The binder covers a largely helical surface on a predicted transcriptional regulator from Lachnospiraceae. Hydrophobic side chains make up much of this patch, with polar residues and an acidic stretch alongside.

Target sequence: MSLQELVIIRLNNIIKKKGITVNEAAKRSHIAPPALKNILYGNEENIGVVTLCKLCQGLEMTVSEFFGDEMFERK

Starting minibinder, 78 residues: SAEELMREFEEILDNPSEEALKEFEEKLLRAIRRRSRAKARRVVRNFFAYLVHYPPENDEEKEILKEAVKEIIELVAQ

Backbone model:
């Protein structure tokens, strides 16, 4: 499973856990809602490191908390 | 020191390359002195793998990236 696939899975899980809509997550992150929907549900949208930083900020977590999760543990 | 690492990263952004970013990642990993700090290593490896694949495209993006790297350097220094 690729790093990008794991990032998308974690983003979806965080948004679900916070109980907010994708529109609200996009608003908090200063990302256009259609762009975030393409990232989360589209197959070929790349998520850049800067966009990821914005998402972390809008979801009220640090990049360290995001990438520090055990789901990213390499085998 | 954290201040020196941040200056090195800023220099890399002036003339970025995959080689320079990977070399900087290795420097951060060596600076993590305690083997029990698996979380810190995970953060460094995943962030820089992502950065190499999805680099910043303009000065605004570079500034956002610098703030994230400052946080990571502080984590490494703990």
């Amino acid at each position: 499973m690729s790093l990008q696939e794991l990032v998308i899975i974690r983003l979806n899980n965080i948004i679900k856990k916070k109980g907010i809509t994708v529109n609200e997550a996009a608003k908090r992150s200063h990302i256009a809602p259609p762009a975030l929907k393409n990232i989360l549900y589209g197959n070929e949208e790349n998520i850049g490191v800067v966009t990821l930083c914005k998402l972390c900020q809008g979801l009220e977590m640090t990049v360290s908390e995001f990438f520090g999760d055990e789901m990213f543990e390499r085998k | 020191s954290a201040e020196e690492l941040m200056r090195e990263f800023e220099e890399i952004l002036d003339n970025p390359s995959e080689e320079a970013l990977k070399e900087f990642e290795e420097k951060l990993l060596r600076a993590i002195r305690r083997r029990s700090r698996a979380k810190a290593r995970r953060v460094v490896r995943n962030f820089f793998a992502y950065l190499v694949h999805y680099p910043p495209e303009n000065d605004e993006e570079k500034e956002i990236l610098k703030e994230a790297v400052k946080e990571i350097i502080e984590l490494v220094a703990q």

Helix 3 of the binder lays F47 and Y50 across the patch, which includes target V49 and F67, while helix 4 and the loop before it add further contacts. All structures and outcomes here are computed, and none has been confirmed by experiment.

## Variant 1

R42W/E71P is a poorer predicted binder than the starting design. Tryptophan still lies against target E70, F72 and E73, but lacks arginine's hydrogen bonds to the G68 and D69 backbone. Proline gives up glutamate's bonds to target T62 and S64 and may strain helix 4. Either swap could be responsible.

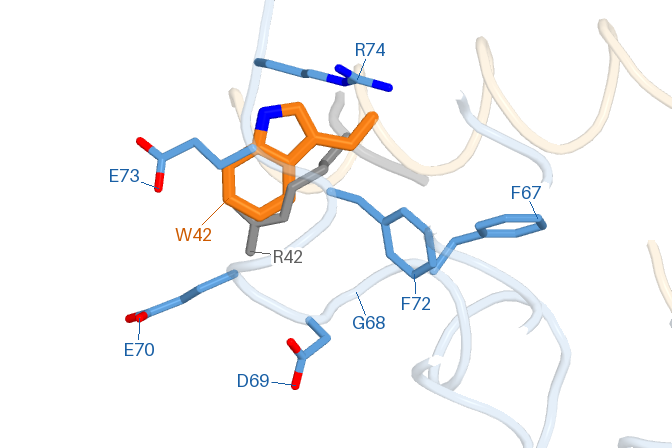
R42W beside target G68, D69, E70, F72 and E73, with the old side chain gray, the new one orange and target residues blue. These views use one predicted model apiece and draw its polar contacts as dashes; the text goes by what most predictions agree on, which may be fewer bonds.

## Variant 2

R42Q/E71K leaves predicted binding about the same, so the starting design remains the current lead. Glutamine finds its own backbone hydrogen bonds, to target F67, D69 and E73, while lysine only grazes target S64. The bonds made by binder E71 seem dispensable, unless other changes compensate.

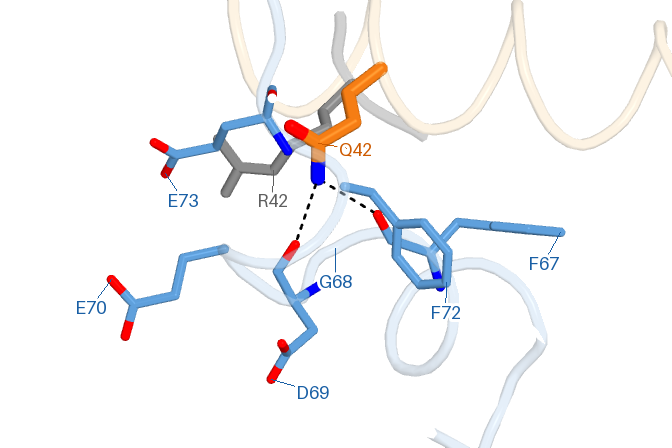
R42Q near target F67, D69, F72 and E73.

## Variant 3

K39I/Y50D makes a far poorer predicted binder, one that cannot be placed reliably on the target. Binder K39 had touched target G68, whereas Y50 had covered target L3, V7, V49, L52 and F67. A carboxylate facing those hydrophobic groups is the likely problem, though the swaps are not separated.

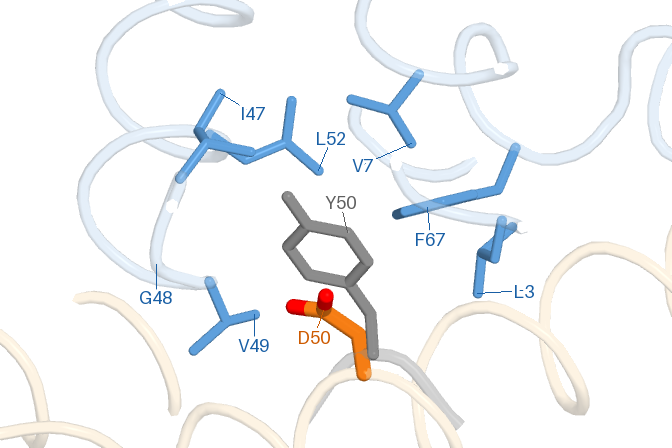
Y50D laid onto the earlier design's pose, among target L3, V7, V49, L52 and F67.

## Variant 4

With V43F/I64T, the design is a much poorer predicted binder. Phenylalanine reaches beyond valine's partner, target S64, to V63 and F67, and binder F47 loses both of those contacts, suggesting that the rings compete for space. Meanwhile, threonine in helix 4 meets target C53 instead of V50.

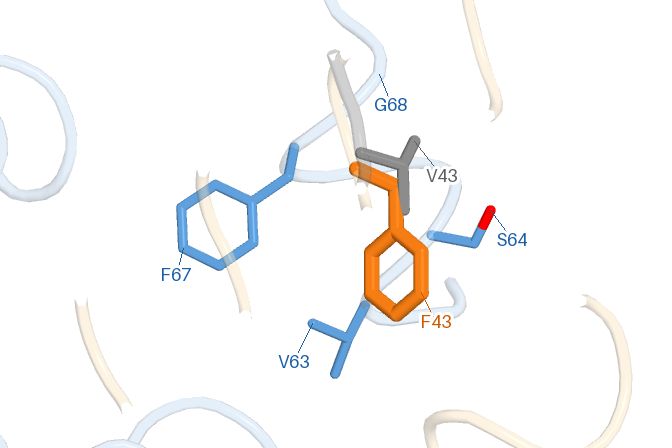
V43F beside target V63, S64 and F67.

## Variant 5

V43Y/L65A is also a far poorer predicted binder, and its placement is uncertain. Tyrosine may crowd the site at target S64, while alanine shortens a helix 4 side chain that had rested on target V49.

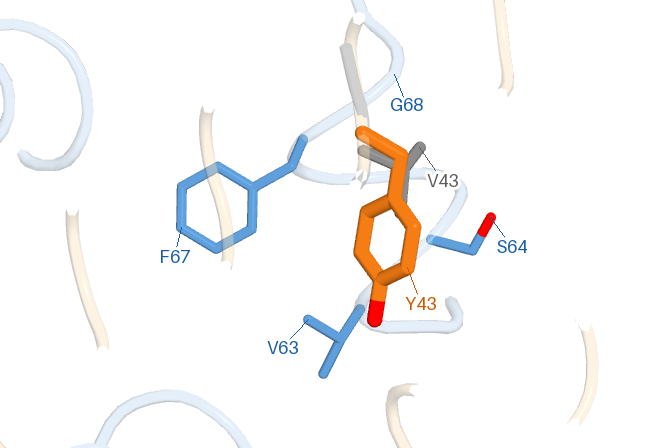
V43Y with target V63, S64, F67 and G68.

## Variant 6

R42M alone makes little difference to predicted binding and is not kept. Methionine stays against target G68, F72 and E73 without arginine's hydrogen bonds, so a flexible side chain lying along this stretch may be enough.

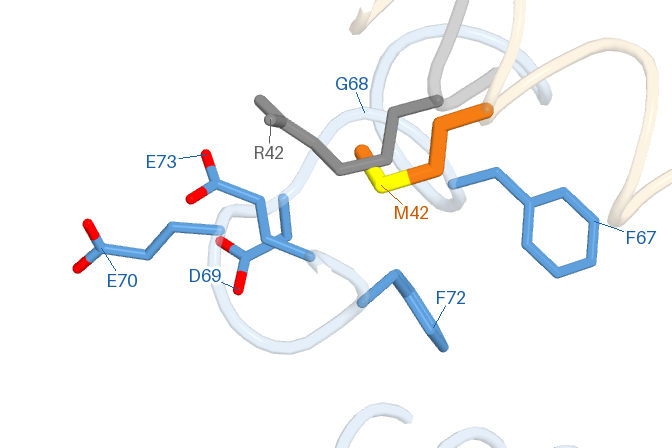
R42M near target G68, F72 and E73.

## Variant 7

F47M/I72P yields a much poorer predicted binder. Where phenylalanine spanned target V49, V63 and F67, methionine retains only V63. Proline makes more contact with target V63 than isoleucine did, but may disrupt helix 4, so both swaps are suspect.

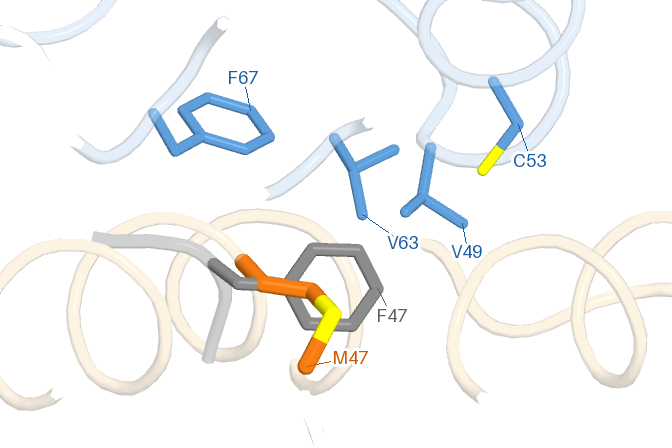
F47M among target V49, C53, V63 and F67.

## Variant 8

N46S gives a better predicted binder and becomes the current lead. This helix 3 serine still touches target F67, but gives up asparagine's hydrogen bond to its backbone and the contact with target F72. The contacts do not explain the gain.

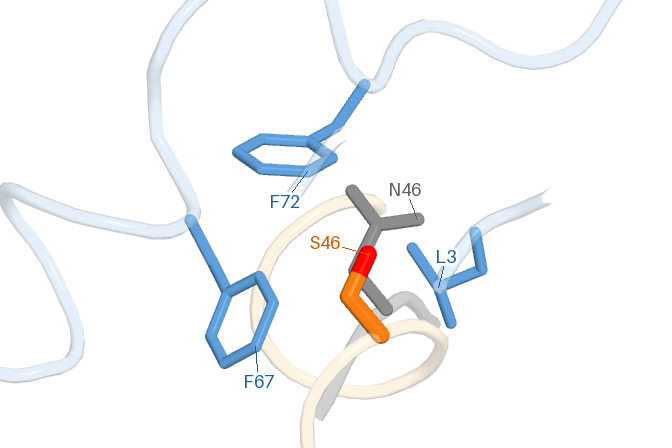
Binder N46S beside target L3, F67 and F72.

## Variant 9

Against the new lead, F47N/P56I is a far poorer predicted binder, with no dependable placement. Asparagine puts a small polar amide where a ring had covered hydrophobic target residues. Binder P56 had no consistent target contact, although replacing it could alter the loop.

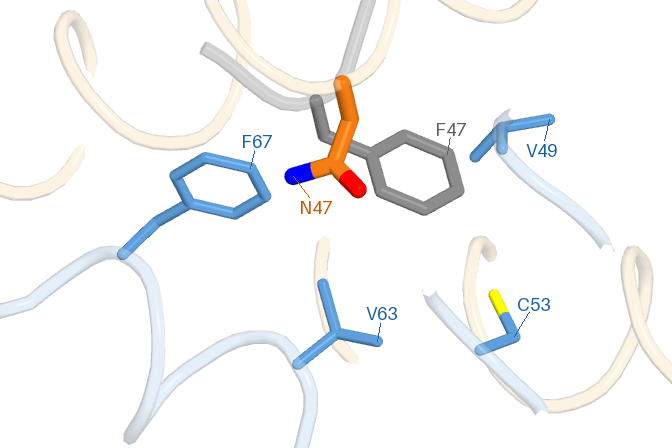
F47N with target V49, C53, V63 and F67.

## Variant 10

A much poorer predicted binder results from S46F/Y50H. The pose shifts: binder F46 leaves serine's partner, target F67, for L3, Q4, V7 and L52, partly taking tyrosine's former place. Histidine instead hydrogen bonds to target Q4 and N46, and binder R42 loses its bonds to the target G68 and D69 backbone. The new arrangement appears to be a poor substitute.

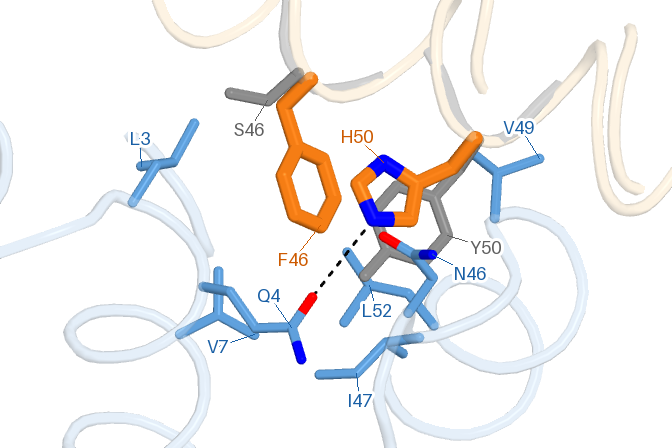
S46F/Y50H near target L3, Q4, V7, N46 and L52, with the old binder laid onto the new pose.

## Variant 11

V43Y/E67Q comes out a far poorer predicted binder and has no reliable pose. Binder E67 had no persistent contact, whereas V43 had sat against target S64 and F67. Together with the earlier aromatic swaps, this suggests limited room at position 43, although each came with another change.

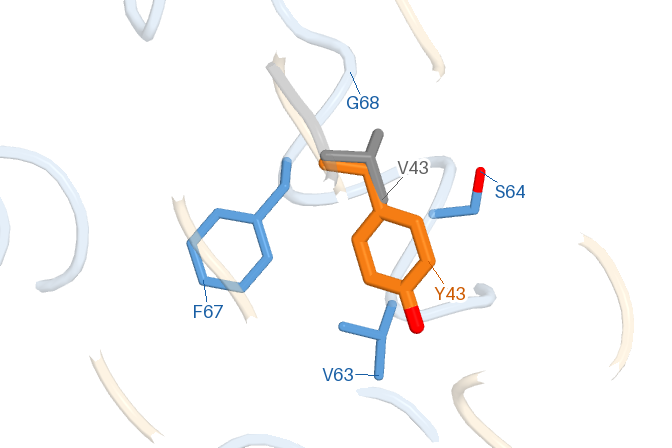
V43Y near target V63, S64, F67 and G68.

## Variant 12

Y54T/E71R is a better predicted binder, and both swaps join N46S in the current lead. In the loop, tyrosine had lain along target N46, I47 and G48; threonine keeps G48 and hydrogen bonds to the target V49 backbone. Arginine merely brushes target S64, to which glutamate had hydrogen bonded. A small polar residue may suit the backbone near target G48, but neither swap is tested alone.

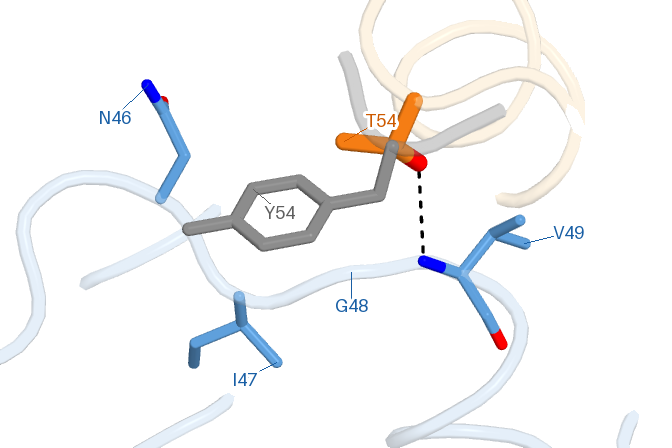
Y54T alongside target N46, I47, G48 and V49.

## Variant 13

K39E/F47L turns the lead into a far poorer predicted binder. Leucine holds target V49 and V63 but loses C53 and F67, plausibly because it lacks the ring's reach. Glutamate touches target G68 as lysine did, though its charge may be unwelcome beside target D69 and E70.

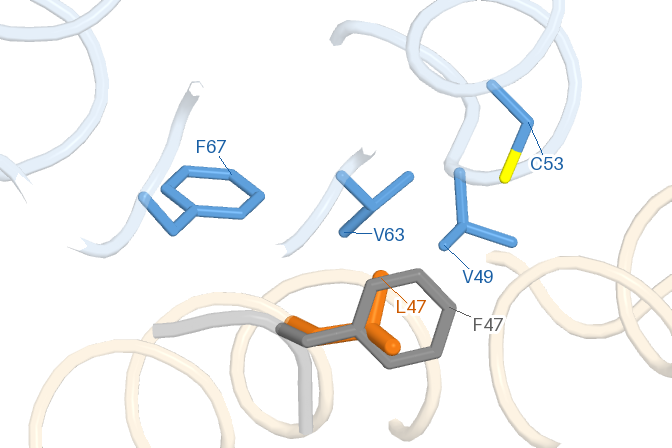
F47L among target V49, C53, V63 and F67.

## Variant 14

F47H by itself produces a much poorer predicted binder. Histidine keeps target V63 and F67 but loses V49 and C53. This isolates the importance of binder F47: a smaller, more polar ring seems inadequate for this hydrophobic site.

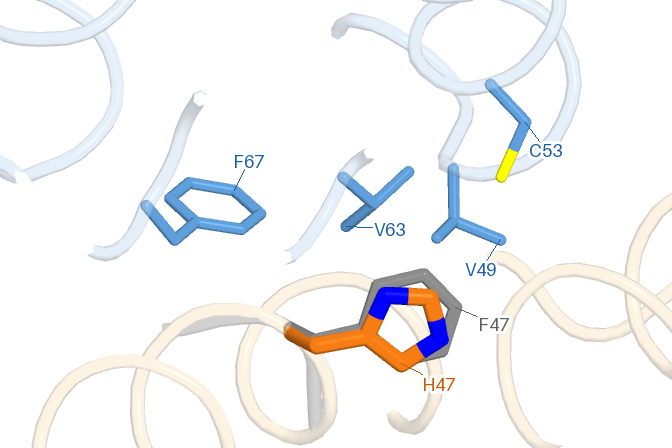
F47H beside target V49, C53, V63 and F67.

## Variant 15

A49M/A68L is a poorer predicted binder. Both alanines had only skimmed the target; now methionine in helix 3 reaches target L3 and R74, and leucine in helix 4 presses on target C53 and V63. However, binder F47 loses target V49 and C53, and binder Y50 loses target L3. The added bulk may displace more useful contacts.

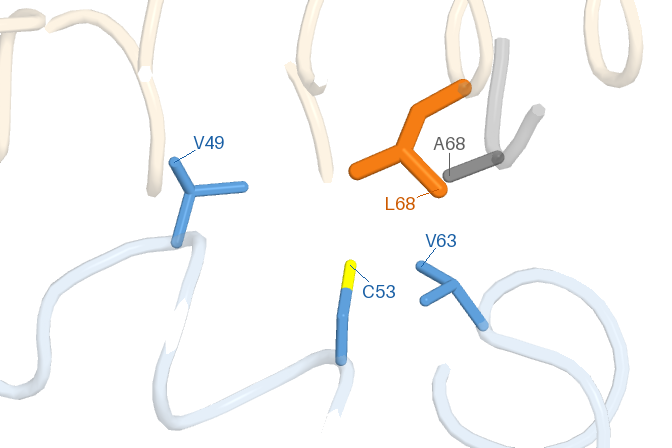
A68L near target V49, C53 and V63.

## Variant 16

With I32A/S46N, predicted binding is essentially unchanged, and the current lead stands. Binder loop position 32 has no lasting target contact either way. Asparagine recovers target F72 and the F67 backbone bond, and touches L3. Since this reverses an earlier gain at no clear cost, serine's advantage may depend on context.

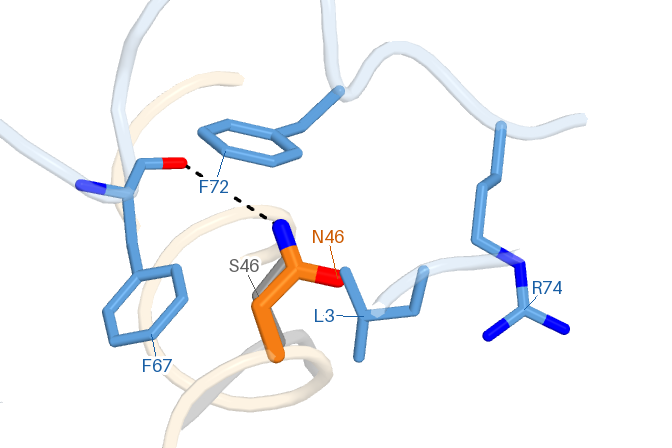
Binder S46N with target L3, F67, F72 and R74.

## Variant 17

H53E/E61R makes a better predicted binder, and both swaps are kept. At the end of helix 3, glutamate lightly touches target L3 and Q4, where histidine had no regular partner. In the loop, arginine makes less contact with target V50 than glutamate did. The benefit may be indirect, as binder Y50 gains a hydrogen bond to target Q4, but it cannot be assigned to either swap.

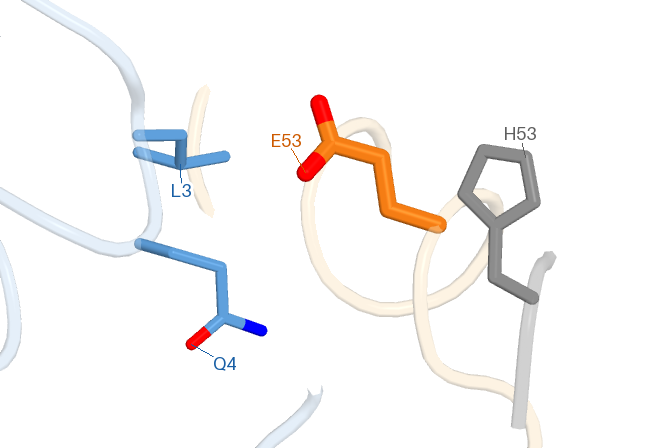
H53E beside target L3 and Q4.

## The final design and what the target favors

The best design carries N46S/H53E/Y54T/E61R/E71R and is a far better predicted binder than the start, with a confidently modelled interface.

Final sequence: SAEELMREFEEILDNPSEEALKEFEEKLLRAIRRRSRAKARRVVRSFFAYLVETPPENDERKEILKEAVKRIIELVAQ

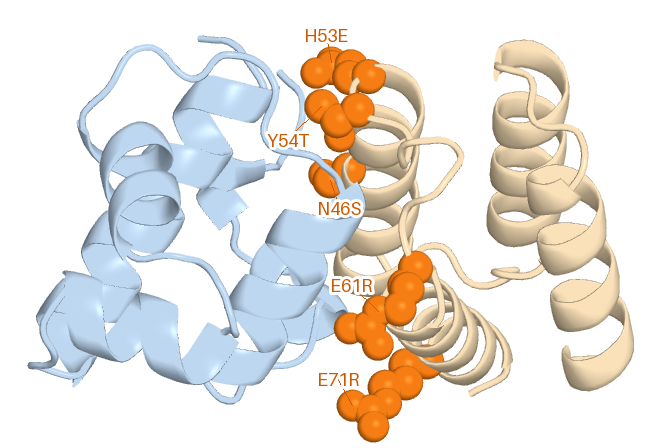
The final complex, with the target pale blue, the binder pale orange and side chains that differ from the start as orange spheres.

The predictions favor an aromatic core on binder helix 3. Phenylalanine at 47, against target V49, V63 and F67, has the clearest support. Tyrosine at 50 also appears central, covering hydrophobic residues while hydrogen bonding to target Q4 and the I47 backbone.

Around that core they favor compact binder residues: valine at 43, serine or asparagine at 46, and alanine at 49 and 68, with hydrophobic I64 and L65 retained on helix 4. Position 42 accepts flexible arginine, glutamine or methionine. At the edges, polar and charged residues are favored in the pairs tested, T54 with R71 and E53 with R61.

The predictions argue against smaller or more polar replacements at 47 and 50, bulky neighbors that compete with those rings, and prolines in helix 4, although most of these warnings rest on paired swaps.